# Tuning a minibinder against a Streptomyces oxidase family protein

The target is a pyridoxamine 5'-phosphate oxidase family protein from Streptomyces.

Target sequence, possibly a single domain: MSQNDAFRSLDRQECLRLLSKVAVGRVVYTRQALPAVLPINFSLDTDASVLLCTSPDSDLVRAIDGVVVAFEADEFDAATRSGWSVVVTGRATVVTEPAEHERLSQDGPMSWMPLQEAVYVRIESEMVTGRELNGARARGNP

Starting minibinder: SAEDEAFLEAFKQLDADEQKAGLIAMKREVKRIKKEIDRKLAEGDLDSPELRALKAEFERKNDLRADMFVINLDKIAQ

Here is the predicted structure of the unmutated complex.
Amino acid sequence: MSQNDAFRSLDRQECLRLLSKVAVGRVVYTRQALPAVLPINFSLDTDASVLLCTSPDSDLVRAIDGVVVAFEADEFDAATRSGWSVVVTGRATVVTEPAEHERLSQDGPMSWMPLQEAVYVRIESEMVTGRELNGARARGNP
Amino acid sequence: SAEDEAFLEAFKQLDADEQKAGLIAMKREVKRIKKEIDRKLAEGDLDSPELRALKAEFERKNDLRADMFVINLDKIAQ
Repeated sequence: MSQNDAFRSLDRQECLRLLSKVAVGRVVYTRQALPAVLPINFSLDTDASVLLCTSPDSDLVRAIDGVVVAFEADEFDAATRSGWSVVVTGRATVVTEPAEHERLSQDGPMSWMPLQEAVYVRIESEMVTGRELNGARARGNP
Repeated sequence: SAEDEAFLEAFKQLDADEQKAGLIAMKREVKRIKKEIDRKLAEGDLDSPELRALKAEFERKNDLRADMFVINLDKIAQ
């Protein structure tokens, strides 16, 4: 048994439900043979893919288009020592279809800054893994 | 709540396109509430009964939206 607040593995549906409730995560990728981590606004599309919004000049776009990346989001409460983390691993692709771009401009992730020309990146939810940290709640609250 | 559970049960009975439309509408409603909360915070309201009510409504509807999301995922898969 893990003595440091046992982690419970979450199934895909639980992971996606939790992921859908937050708006910021981190894309983890390789840039020039080094690991890179970028906090970024996101949303889930109806097919459970992760949608990112960025500028057309972003180094992120060039580094991840067509490449398998990871995306992580979490929520923790230090007072209760409880929370969750979810990792999505999948291929990232730039959204190029005009109809999809228009749909995402209206209903997709919101940029932290106004963008005249937003570029959307989709990360397919090919592998979704997650863990729940159970401090007092799951163990102490039958 | 019992009302929310009844809403979700009725939602499950909709077809995938109707579910998607309802999900989009709920996403927009949750966003509207969040904007109201942000506005009150920017105006210096840090702990009023009205702000607490908005935060509670946000939490309830965001949970409802998350349930609707996975229900629709299951419908699409079937």

Every structure and every effect on binding here is a computer prediction, not a measurement.

## Round 1: Positions 28, 65 and 69

Would skipping the variant with R to H at position 28, R to Y at 65 and F to H at 69 mean missing a better binder? No, predicted binding declines sharply.

On binder helix 2, H28 gives up a salt bridge to target D107. On helix 3, Y65 rests against target S20 without arginine's hydrogen bonds. H69 hydrogen-bonds to S20 and the D45 backbone but loses phenylalanine's packing on L16. Any of these losses could matter, and the starting design remains the current lead.

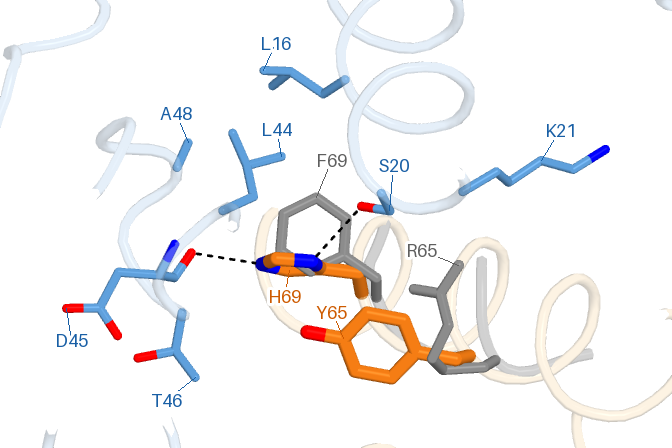
F to H at 69 and R to Y at 65 near target L16, S20, L44 and D45, with old side chains gray, new ones orange and target residues blue. Only one of the repeated predictions is pictured each time, with dashes for its possible hydrogen bonds; some don't hold up in repeat predictions, and the text doesn't count them.

## Round 2: Positions 31, 62 and 69

Suppose we put in K to R at position 31, N to S at 62 and F to L at 69. Would the binder get poorer? Yes, much poorer by prediction, with no reliable placement on the target.

Binder K31 and N62 only graze target M110 and K21, respectively, whereas F69 packs against L16, S20 and L44. Losing that ring is the natural suspect, though it isn't tested alone.

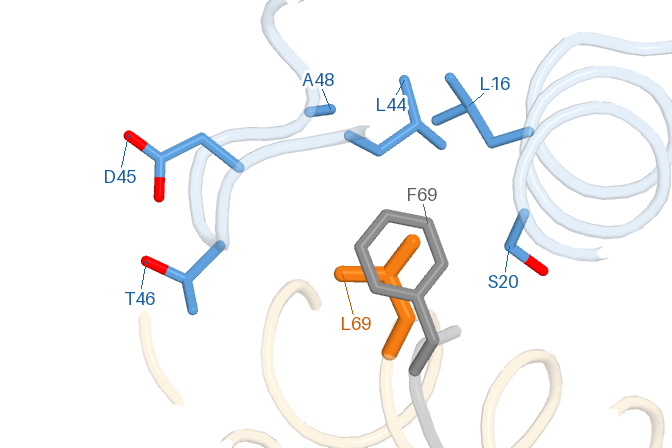
F to L at 69 beside target L16, S20 and L44.

## Round 3: Position 70

With V to D at position 70, is binding tightened or loosened? Seemingly neither, as modelled, so the current lead stays.

Binder V70, on helix 3, packs against target Q13 and R17. Aspartate keeps only R17, adding a salt bridge to it. The pose shifts: helix 2 gains contacts with target L44 and T46, while binder D63 lets go of R17 and K21. Gains and losses may simply cancel.

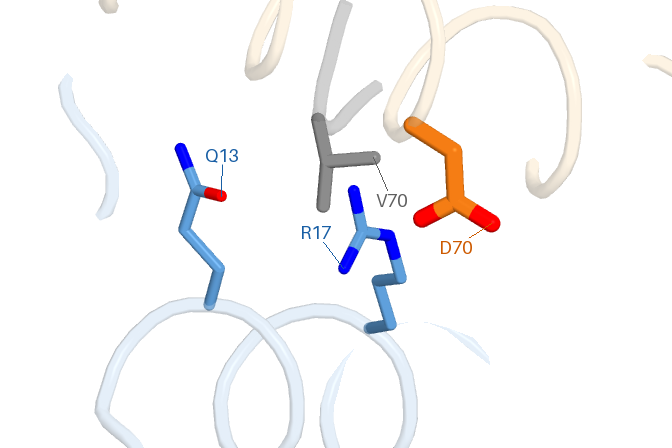
V to D at 70 with target Q13 and R17.

## Round 4: Position 67

Judge D to E at position 67: does binding drop? Yes, it is predicted to drop steeply, and no trustworthy complex emerges.

Binder D67, on helix 3, forms a salt bridge with target R17. Glutamate keeps the charge but adds a carbon, which suggests that this pairing depends on reach as well as charge.

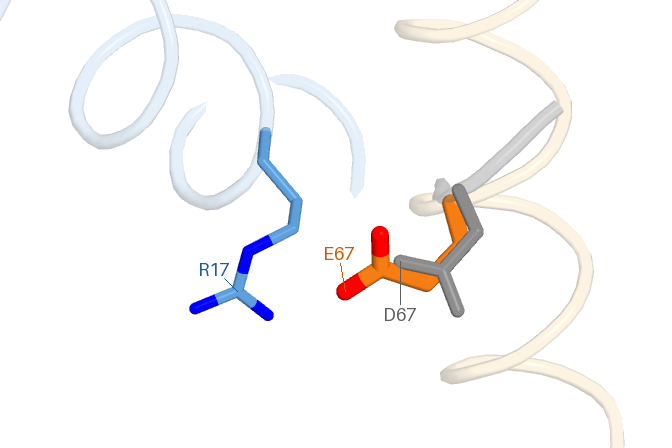
D to E at 67 next to target R17.

## Round 5: Positions 28 and 70

Is the effect of R to Y at position 28 plus V to Q at 70 positive, negative or null? Strongly negative for computed affinity, with the binding pose left uncertain.

Tyrosine cannot supply the charge that binder R28 offers target D107, and glutamine puts a longer, polar group where V70 meets Q13 and R17. Since position 70 tolerates aspartate, suspicion leans toward position 28, without proof.

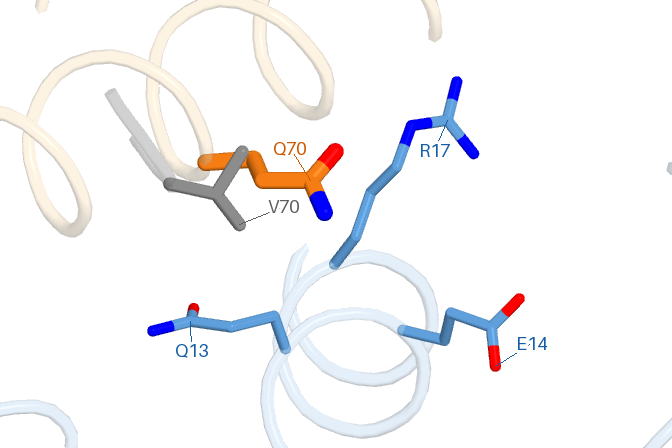
V to Q at 70 near target Q13, E14 and R17.

## Round 6: Positions 62 and 66

Is N to G at position 62 with A to F at 66 better, worse or a tie? Far worse in the prediction, which finds no convincing way to dock it.

Binder A66 nestles against R17 and K21 on a target helix, where a phenyl ring may not fit. Glycine, replacing an asparagine that just brushes K21, could also destabilize the binder's helix 3.

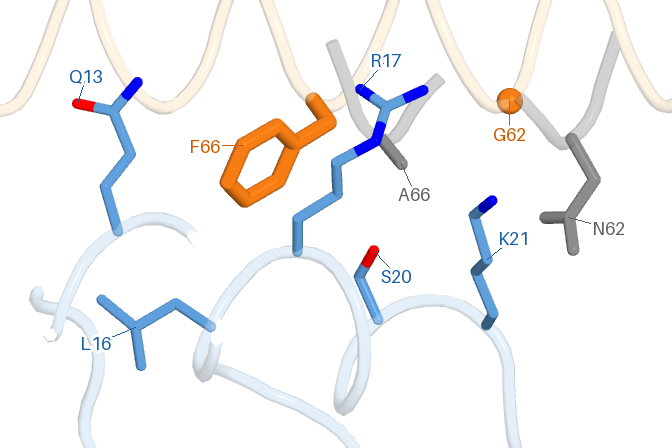
A to F at 66 and N to G at 62 facing target R17, S20 and K21.

## Round 7: Position 27

Would leaving out K to R at position 27 mean missing a better binder? Yes, keep it: it is predicted to bind better and becomes the current lead.

Binder K27, on helix 2, only skims target D107. Arginine instead hydrogen-bonds to the backbone of L44, on a target strand. That new link plausibly helps, even as binder D74 loses its hydrogen bond to target Q13.

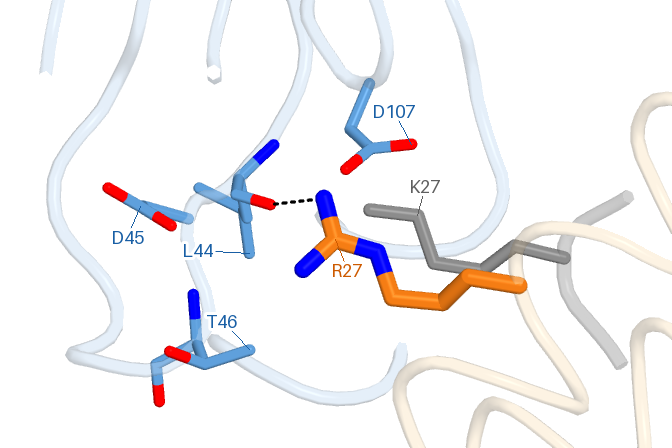
K to R at 27 among target L44, D45, T46 and D107.

## Round 8: Positions 27 and 69

Suppose R to F at position 27 and F to L at 69 were present. Would this be a poorer binder? Yes, the prediction is a poorer one.

Binder F27 trades the backbone hydrogen bond for packing on target L44, D45 and T46. Meanwhile, where F69 spans L16, S20, L44, T46 and A48, leucine reaches only T46. Underfilling that largely nonpolar patch is a likely cost, though the substitutions can't be separated.

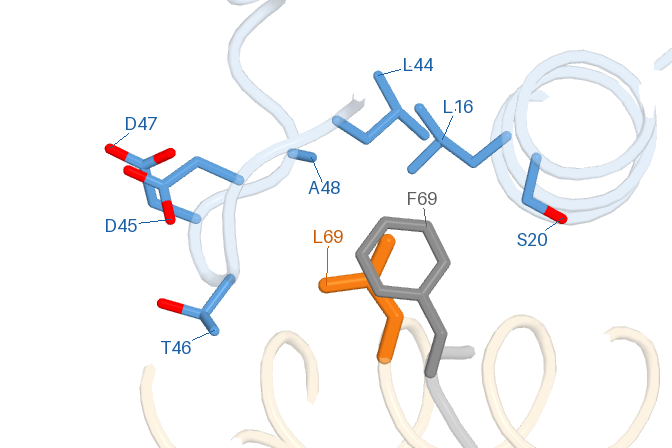
F to L at 69 with target L16, S20, L44, T46 and A48.

## Round 9: Position 63

Does D to T at position 63 tighten or loosen binding? It loosens it greatly, by the look of the prediction.

Binder D63, on helix 3, makes a backbone hydrogen bond with target R17 and a salt bridge with K21. Neutral, branched threonine hardly meets either. An acid seems to suit this basic patch, although the shifted pose in round 3 manages without those contacts.

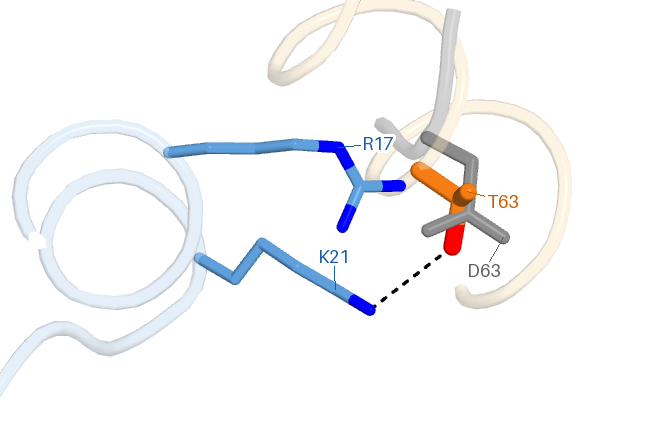
D to T at 63 opposite target R17 and K21.

## Round 10: Positions 23 and 66

Take L to F at position 23 with A to L at 66: does binding drop? Yes, modelled binding falls a long way, leaving no dependable pose.

Both add bulk at existing contacts: binder L23, on helix 2, lies against target T46, and A66 against R17 and K21. Crowding at 66 would fit round 6, but neither round isolates it.

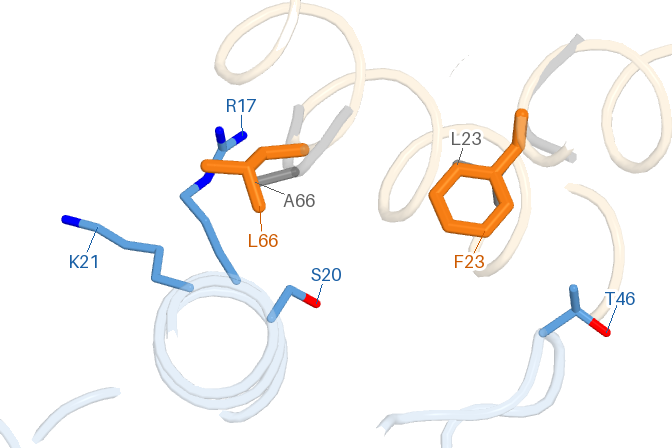
A to L at 66 and L to F at 23 with target R17, K21 and T46.

## Round 11: Positions 31, 62 and 66

Together, are K to I at position 31, N to K at 62 and A to G at 66 positive, negative or null for affinity? Heavily negative, as computed.

Binder I31 packs on target M110 but cannot keep lysine's hydrogen bond to the G108 backbone. K62 stays marginal while bringing like charge near target K21. G66 loses alanine's packing, and binder R65 releases S20. Shrinking position 66 may be no more welcome than enlarging it.

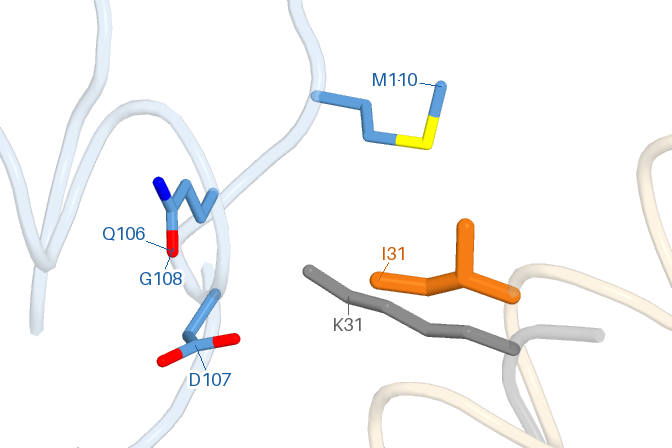
K to I at 31 beside target Q106, G108 and M110.

## Round 12: Positions 27 and 74

Better, worse or a tie for R to M at position 27 with D to K at 74? Better, the prediction says, and both enter the current lead.

Binder M27 only brushes target L44 and T46, so arginine's hydrogen bond looks dispensable here. On helix 3, lysine's long chain packs against target Q13, which D74 scarcely reaches. Binder K35 also settles onto target M110. The added packing may help, but neither substitution can claim the credit alone.

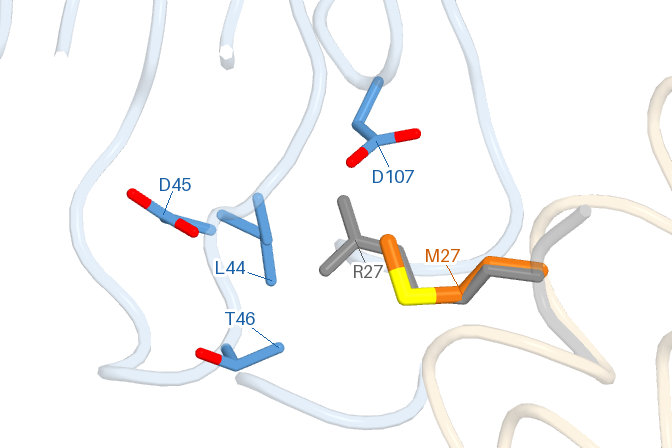
R to M at 27 near target L44 and T46.

## Round 13: Positions 20 and 23

If we pass over K to Y at position 20 with L to E at 23, do we miss a better binder? No, binding is expected to be far weaker.

On helix 2, Y20 packs against target T46 more than lysine does, but charged E23 abandons leucine's contact with that same residue. Binder K31 also loses its hold on target Q106, G108 and M110. New helix 3 contacts with R17 and K21 apparently can't compensate.

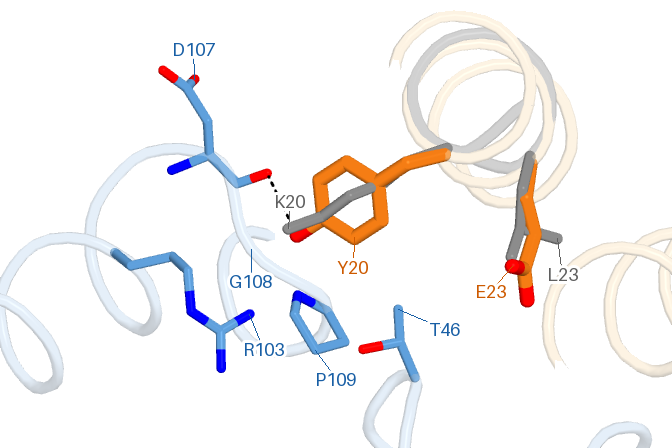
K to Y at 20 and L to E at 23 with target T46, D107 and G108, the old binder overlaid on the new pose.

## Round 14: Positions 28, 67 and 74

Imagine R to K at position 28, D to Q at 67 and K to S at 74. Is the binder poorer? Yes, predicted to be much poorer, with no credible docked structure.

Binder K28 keeps its charge but offers target D107 a shorter reach. Q67 cannot form a salt bridge with target R17, and S74 has little to pack against Q13. The damage could come from any of them.

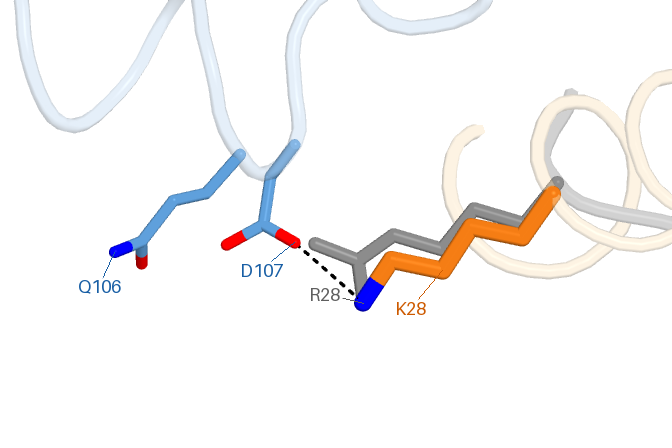
R to K at 28 with target Q106 and D107.

## Round 15: Positions 20, 65 and 76

With K to E at position 20, R to K at 65 and I to K at 76, is binding tightened or loosened? Tightened, going by the prediction, and all three join the current lead.

Binder E20 packs on and hydrogen-bonds to target T46, which lysine only grazes. K76, replacing an isoleucine with no lasting contact, bonds to the T46 backbone from helix 3. K65 keeps only arginine's bond to the S20 backbone, and binder N62 gains one to the K21 backbone. Holding the T46 loop from both helices is a plausible benefit.

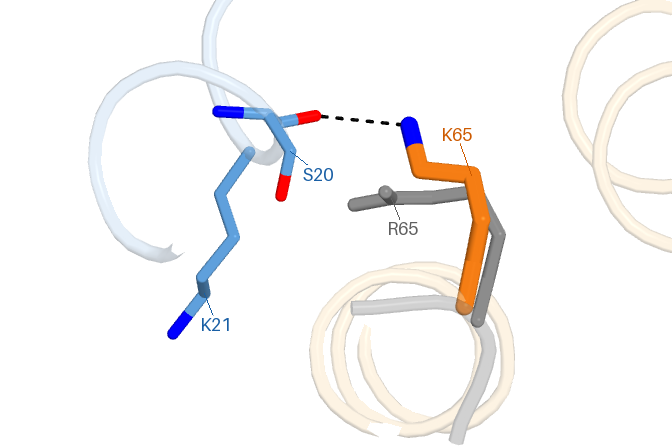
R to K at 65 beside target S20 and K21.

## Round 16: Position 65

Judge K to N at position 65: does binding drop? Yes, predicted binding drops.

Binder K65 hydrogen-bonds to the backbone of target S20, while asparagine hardly reaches that residue. Binder F69 also slips off target L16. A long, flexible donor seems to suit position 65.

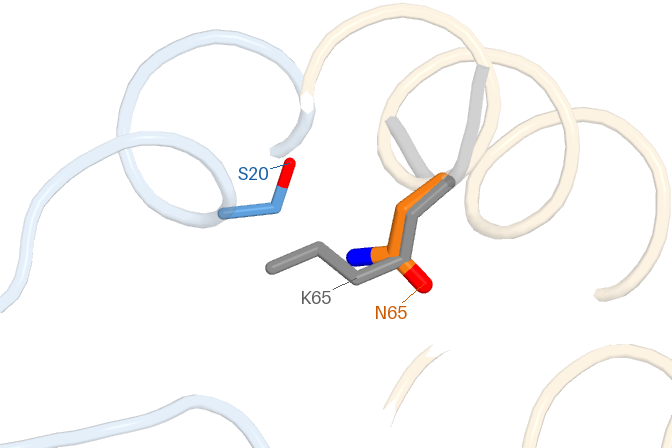
K to N at 65 next to target S20.

## Round 17: Position 28

Is R to L at position 28 positive, negative or null for affinity? Negative, as modelled.

Leucine still touches target D107 but cannot form arginine's salt bridge. Because this substitution comes alone, it is the clearest hint that packing can't replace that charge pair.

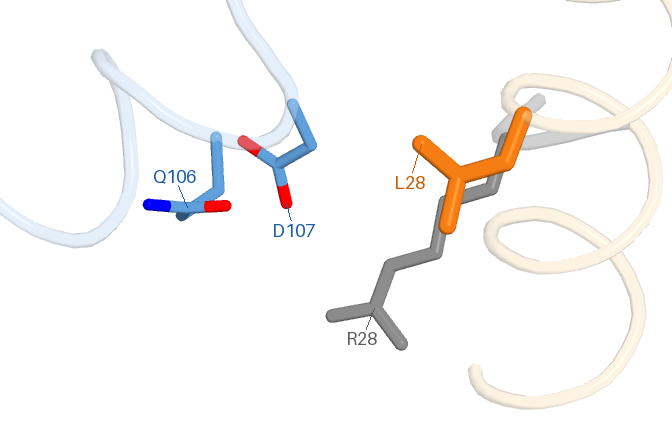
R to L at 28 facing target Q106 and D107.

## What this target wants

The best design comes from round 15 and is predicted to bind far better than the start, with a confidently modelled interface. It carries E20, M27, K65, K74 and K76.

Final sequence: SAEDEAFLEAFKQLDADEQEAGLIAMMREVKRIKKEIDRKLAEGDLDSPELRALKAEFERKNDLKADMFVINLKKKAQ

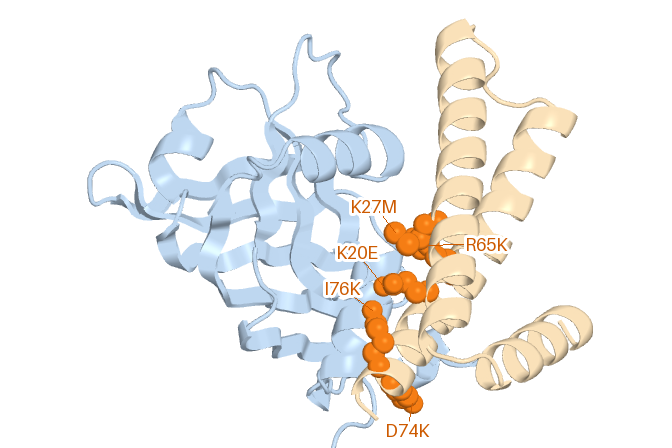
The final complex, with the target pale blue, the binder pale orange and side chains that differ from the start as orange spheres.

The predictions favor a binder whose helix 3 lies along the target helix spanning Q13 to K21. They prefer aspartates at binder positions 63 and 67 for target R17 and K21, and lysine or arginine at 65 for the S20 backbone. Alanine at 66 and phenylalanine at 69, the latter covering target L16, L44 and A48, also look worth keeping, though neither is changed alone. Position 70 accepts valine or aspartate.

On helix 2, they favor arginine at 28 for target D107, leucine at 23 against T46, and lysine at 31 for the backbone around G108. Position 27 is more accommodating, with arginine and methionine each appearing in an improved design. Binder E20 and K76 at target T46, and K74 at Q13, belong to favored combinations whose individual contributions remain unknown.

The clearest things to avoid, by these predictions, are threonine at 63, glutamate at 67, asparagine at 65 and leucine at 28. Resizing position 66, removing the phenyl ring at 69 and putting a charge at 23 are also suspect, on evidence from combined substitutions only.